# Nanobody mutants against a RelE/ParE family toxin

The target is a type II toxin-antitoxin system RelE/ParE family toxin.

Target sequence: MSYKVEYTSKARKDLKKLPLDITQGIILSINSIKIDPYSYVKKIKGTKNHPLYTHRVGEHRVILDIEDDRLLIIST

Starting nanobody, numbered sequentially along the chain: EVQLVESGGGLVQAGGSLRLFCAASGFTVSNSFTAWLRQAPGKRREWVALITHSGGTDYAKSVKDRFTISRDNAKNTVSLQMNSLKPEDTAIYFCAKINVGSANRILSWGQGTQVTVSS

All structures and outcomes here are computed predictions, and none has been checked by experiment.

## L to F at position 50

Here's my read on L to F at position 50, in CDR2: probably a loss in predicted affinity. In the parent, L50 rests against target helix residues L28 and N31. The mutant cannot be placed reliably on the target, so its contacts are unknown. I infer that a rigid ring fits this spot less well than leucine does. The parent stays.

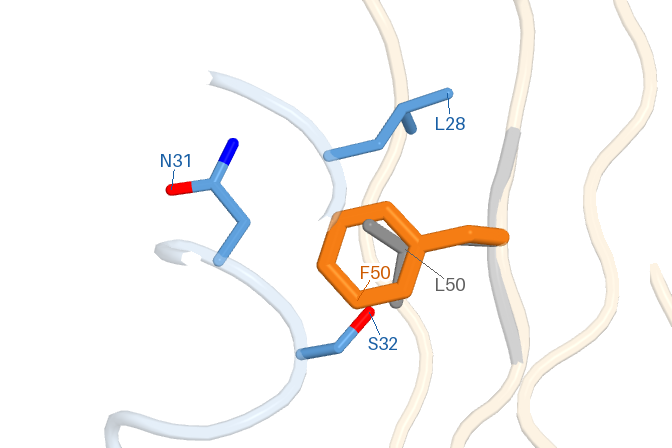
L to F at position 50, overlaid on the parent's pose, with the old side chain gray, the new one orange, and target L28, N31 and S32 blue. These views use one predicted model apiece and draw its polar contacts as dashes; the text goes by what most predictions agree on, which may be fewer bonds.

## S to P at position 102

The mutant with S to P at position 102, in CDR3, is predicted to bind the target about equally well. S102 makes a backbone hydrogen bond with target G58, whereas proline, which has no backbone NH, leans on target R56. Binder G101 takes over the bond to G58, and binder R45 gains a salt bridge with target D21, which may compensate. The change is not kept.

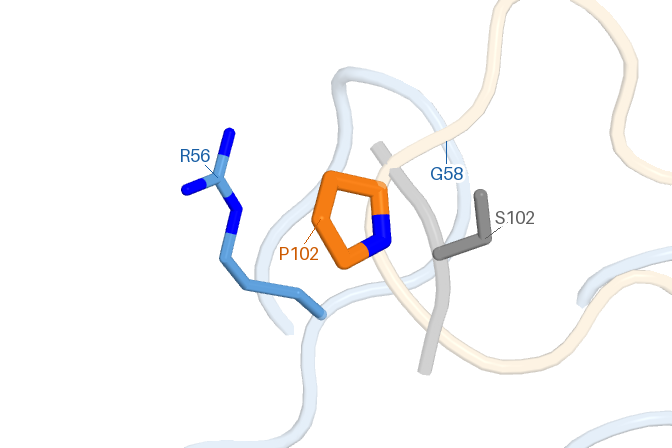
S to P at position 102, with target R56 and G58.

## L to I at position 50

What is modeled in this case is L to I at position 50, and it appears to impair binding. The parent's leucine meets target L28 and N31, but the mutant yields no dependable complex. Isoleucine has the same size and branches closer to the backbone, suggesting that shape matters here as well as hydrophobicity. L50 stays.

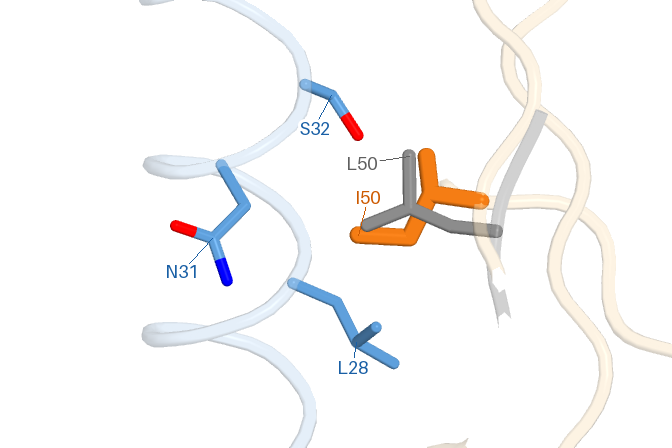
L to I at position 50, with target L28, N31 and S32.

## V to G at position 100

Once V is changed to G at position 100, the predicted interaction with the target is undermined. V100, in CDR3, lies against target Y40, while the mutant's placement is uncertain. Glycine removes the nonpolar side chain and makes the loop more flexible, and either could account for the loss. The parent is retained.

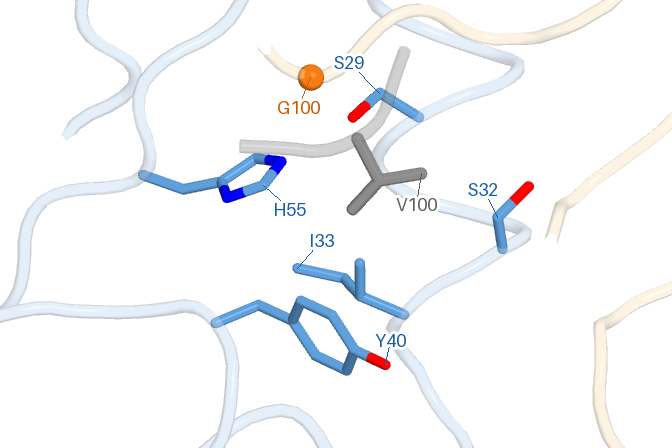
V to G at position 100, overlaid on the parent's pose, with target S29, S32, I33, Y40 and H55.

## H to N at position 53 and N to G at position 104

My read on H to N at position 53 with N to G at position 104: probably a gain in predicted affinity. In CDR2, H53 only grazes target Y40, whereas N53 hydrogen-bonds to it. In CDR3, N104 brushes target G58, whereas G104 makes a backbone hydrogen bond with target E59, perhaps because glycine lets the loop turn more freely.

Binder N99 also gains a backbone bond with target G58, and binder I98 and I106 reach target S29 and I26, respectively. Neither change is tested alone, so the credit cannot be divided. This mutant becomes the parent.

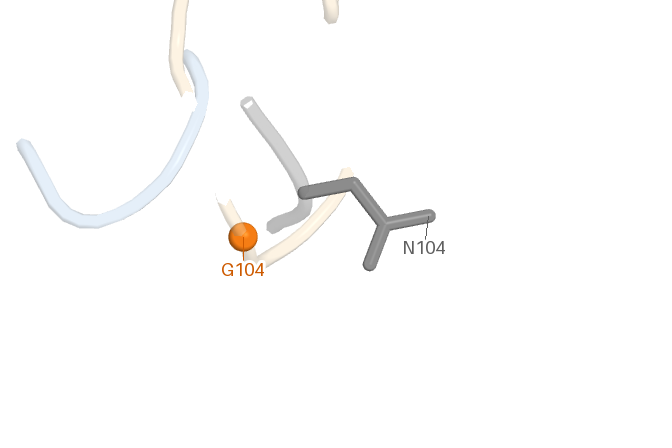
N to G at position 104, with no target residue near enough to be drawn.

## I to Y at position 98 and L to K at position 107

The mutant with I to Y at position 98 and L to K at position 107 is predicted to bind much worse. In the parent's CDR3, I98 covers target L28 and S29, and L107 sits over target G25. No trustworthy arrangement emerges for the mutant. A bulky ring could crowd this helix face, and a lysine charge would be costly to bury, but the effects cannot be separated. Both changes are dropped.

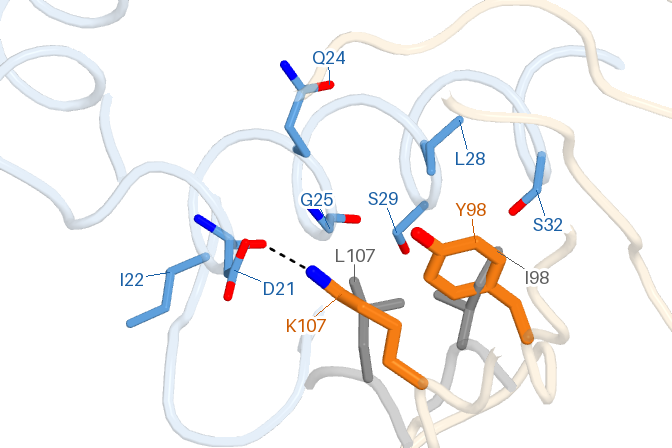
I to Y at position 98 and L to K at position 107, with target D21, I22, Q24, G25, L28, S29 and S32.

## D to F at position 58

Modeled here is D to F at position 58, and it appears to impair binding severely. D58, in CDR2, forms a salt bridge with target K34; the mutant has no well-defined position on the target. Phenylalanine can form neither a salt bridge nor a conventional side-chain hydrogen bond with lysine, and its bulk may add to the problem. D58 stays.

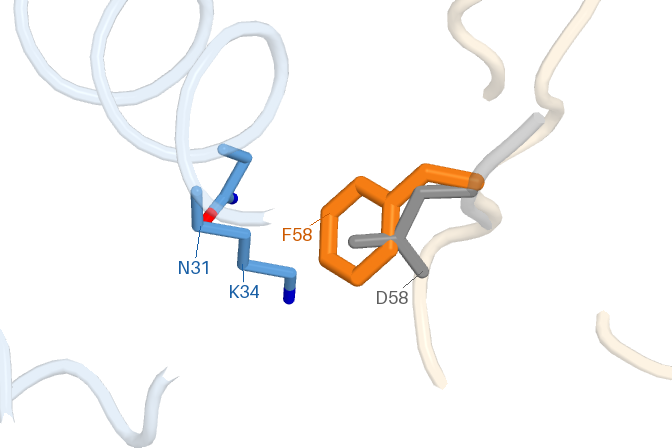
D to F at position 58, overlaid on the parent's pose, with target N31 and K34.

## D to Q at position 58

Once D is changed to Q at position 58, the predicted interaction is about as strong as in the parent. The salt bridge with target K34 becomes a hydrogen bond, and Q58 also lies against target N31 and bonds to its backbone. A neutral polar group thus seems able to stand in for the charge. With no clear gain, the parent keeps D58.

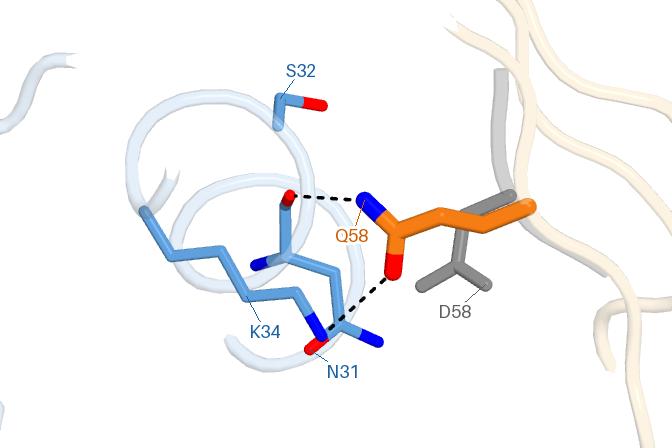
D to Q at position 58, with target N31, S32 and K34.

## G to N at position 56

Here's my read on G to N at position 56: probably a gain in modeled affinity. G56, in CDR2, has no consistent contact with the target, and N56 only skims target I35. So faint a contact does not explain the result, though replacing glycine might steady the loop. N56 is carried forward.

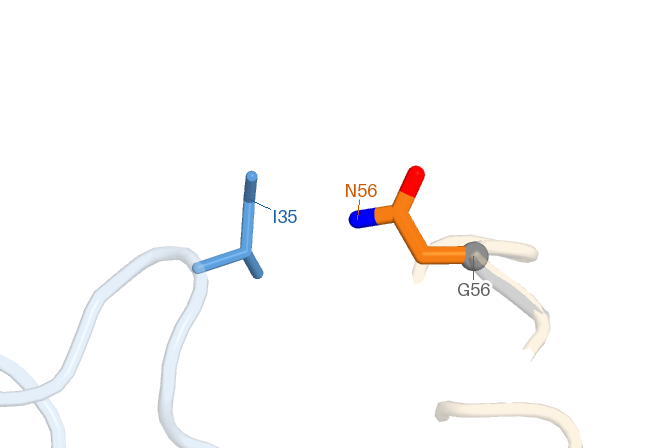
G to N at position 56, with target I35.

## F to Y at position 33

The mutant with F to Y at position 33 is expected to bind far worse. F33, in CDR1, nestles against target S32 and Y40, but the mutant gives no reliable structure for comparison. Tyrosine adds only a hydroxyl, so I suspect the ring tip lacks either room or a hydrogen-bond partner for it. F33 stays.

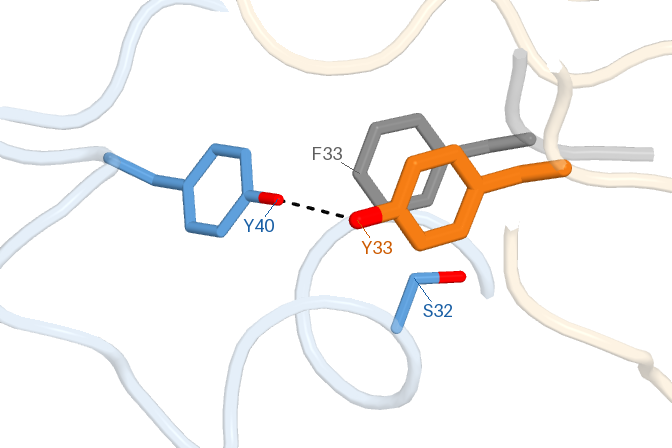
F to Y at position 33, with target S32 and Y40.

## L to I at position 50 in the current parent

What is modeled this time is L to I at position 50 alongside N53, N56 and G104, and it again appears to impair binding. I50 meets the same target residues as L50: L28, N31 and S32. Elsewhere, binder A35 loses target L28, and binder W47 and G104 lose their backbone hydrogen bonds to target Q24 and E59.

Binder F33 gains target I33, and binder R45 bonds with target D21 and Q24, apparently without making up the difference. The altered branching may shift how the whole nanobody sits. L50 is retained.

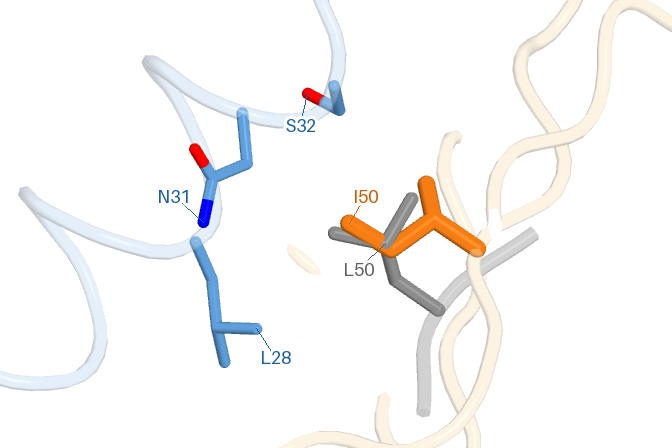
L to I at position 50, beside target L28, N31 and S32.

## N to W at position 99

Once N is changed to W at position 99, the predicted interaction is strengthened. N99, in CDR3, touches target G58 and shares a backbone hydrogen bond with it, yet W99 has no lasting target contact. Binder I106 now reaches G58, and binder L107 reaches target L28.

Against that, binder N53 loses its bond to target Y40, binder I98 leaves target S29, and binder G101 loses a backbone bond with target R56. This exchange does not clearly explain the gain; tryptophan may reshape the loop so that its nonpolar residues sit better. This mutant becomes the parent.

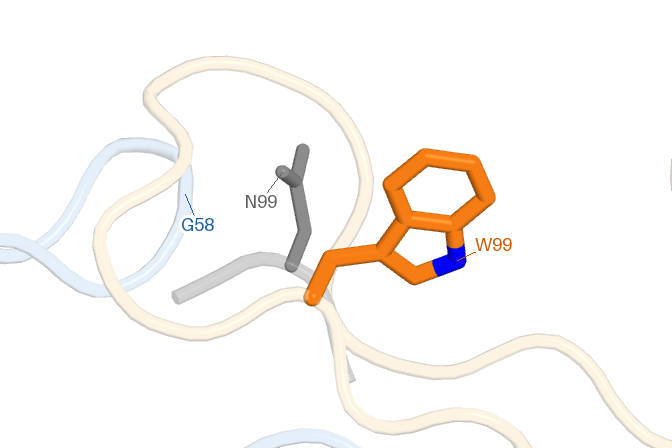
N to W at position 99, with target G58.

## T to H at position 52

My read on T to H at position 52: probably a loss in computed affinity. T52, in CDR2, rests on target S32. H52 keeps that contact, hydrogen-bonds to the S32 backbone and reaches target I35, which binder N56 now also lies against. However, binder L50 loses target L28, so the larger ring may gain its contacts at the expense of more valuable hydrophobic packing. T52 stays.

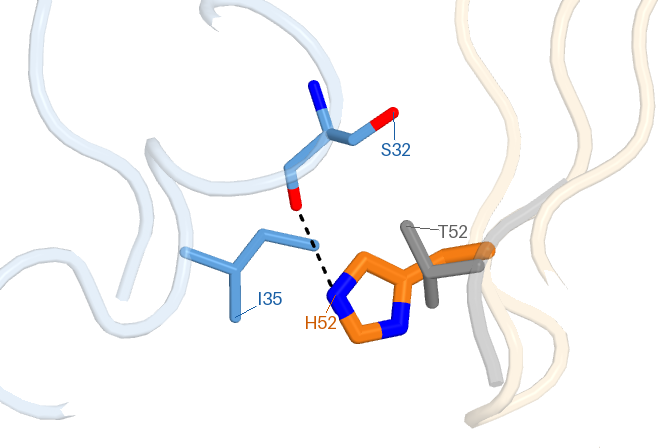
T to H at position 52, with target S32 and I35.

## V to I at position 100

The mutant with V to I at position 100 is predicted to bind about as well as the parent. I100 keeps valine's contact with target Y40 and adds target S29 and I33, while binder L50 picks up target S32. Given the loss with glycine, valine seems to supply most of the useful packing already. The parent is unchanged.

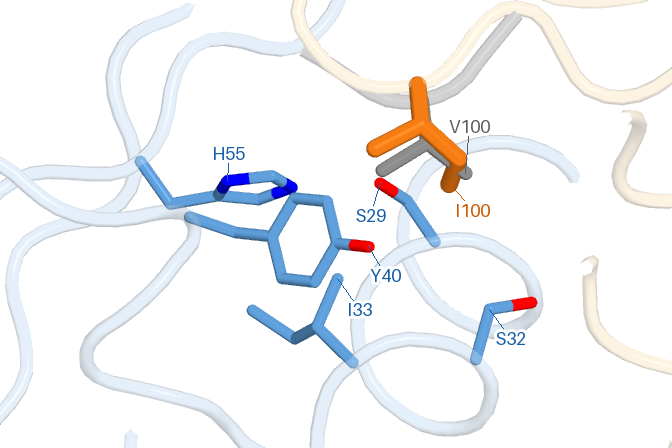
V to I at position 100, with target S29, S32, I33, Y40 and H55.

## L to N at position 107

The change modeled here is L to N at position 107, and it appears to weaken binding sharply. L107 covers target G25 and L28, whereas the mutant finds no convincing fit. Glycine leaves an open patch on the target helix that leucine can fill, and a polar amide would probably shed water there for little return. L107 stays.

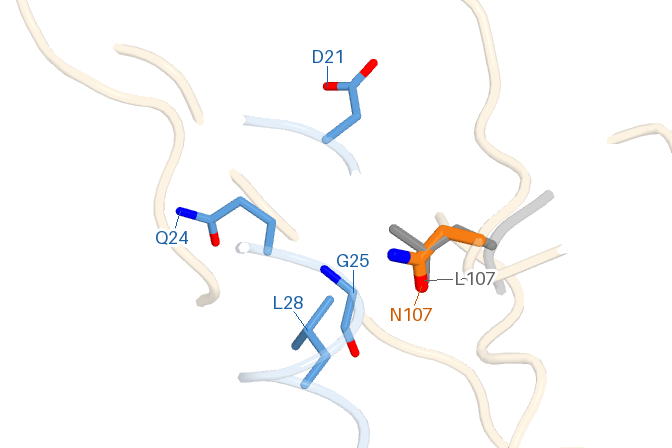
L to N at position 107, with target D21, Q24, G25 and L28.

## S to D at position 102 and L to Q at position 107

With S to D at position 102 and L to Q at position 107, the predicted interaction is badly undermined. In the parent, S102 bonds through its backbone to target G58, and L107 meets target G25 and L28. The mutant's contacts cannot be assigned with confidence. The asparagine result makes a polar residue at 107 the likelier cause, but D102 is not tested alone. Neither change is kept.

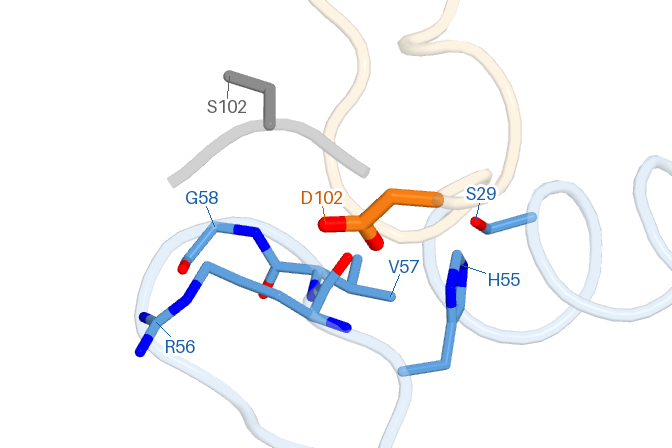
S to D at position 102, overlaid on the parent's pose, with target S29, H55, R56, V57 and G58.

## The final design

The best design carries H to N at position 53, G to N at position 56, N to W at position 99 and N to G at position 104. It is predicted to bind far better than the start, with moderate confidence in the modeled interface.

Final sequence: EVQLVESGGGLVQAGGSLRLFCAASGFTVSNSFTAWLRQAPGKRREWVALITNSGNTDYAKSVKDRFTISRDNAKNTVSLQMNSLKPEDTAIYFCAKIWVGSAGRILSWGQGTQVTVSS

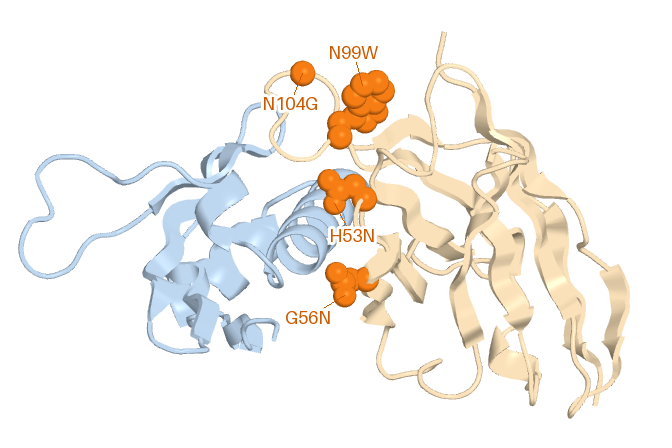
The whole final complex, with the target pale blue, the binder pale orange, and side chains that differ from the start as orange spheres.

## What this target wants from a binder

The predictions favor a close nonpolar fit along the target helix. Binder A35, L37, W47, L50, I98 and L107 surround target L28, while binder I106 and L107 cover target G25. Among the residues tried, leucine is preferred at binder positions 50 and 107, phenylalanine at 33 and threonine at 52. Position 100 accepts valine or isoleucine against target Y40, and position 58 accepts aspartate or glutamine as a polar partner for target K34.

CDR3 also holds target G58 through a backbone hydrogen bond. The models favor binder N56, W99 and the pairing of N53 with G104, possibly through loop shape, since none makes a firm target contact in the final complex.

They disfavor a polar residue at 107, a hydroxyl on the ring at 33, glycine at 100, phenylalanine at 50 or 58, isoleucine at 50 and histidine at 52. Extra contacts alone do not raise predicted affinity, and those gained at the cost of packing around target L28 come with a predicted loss.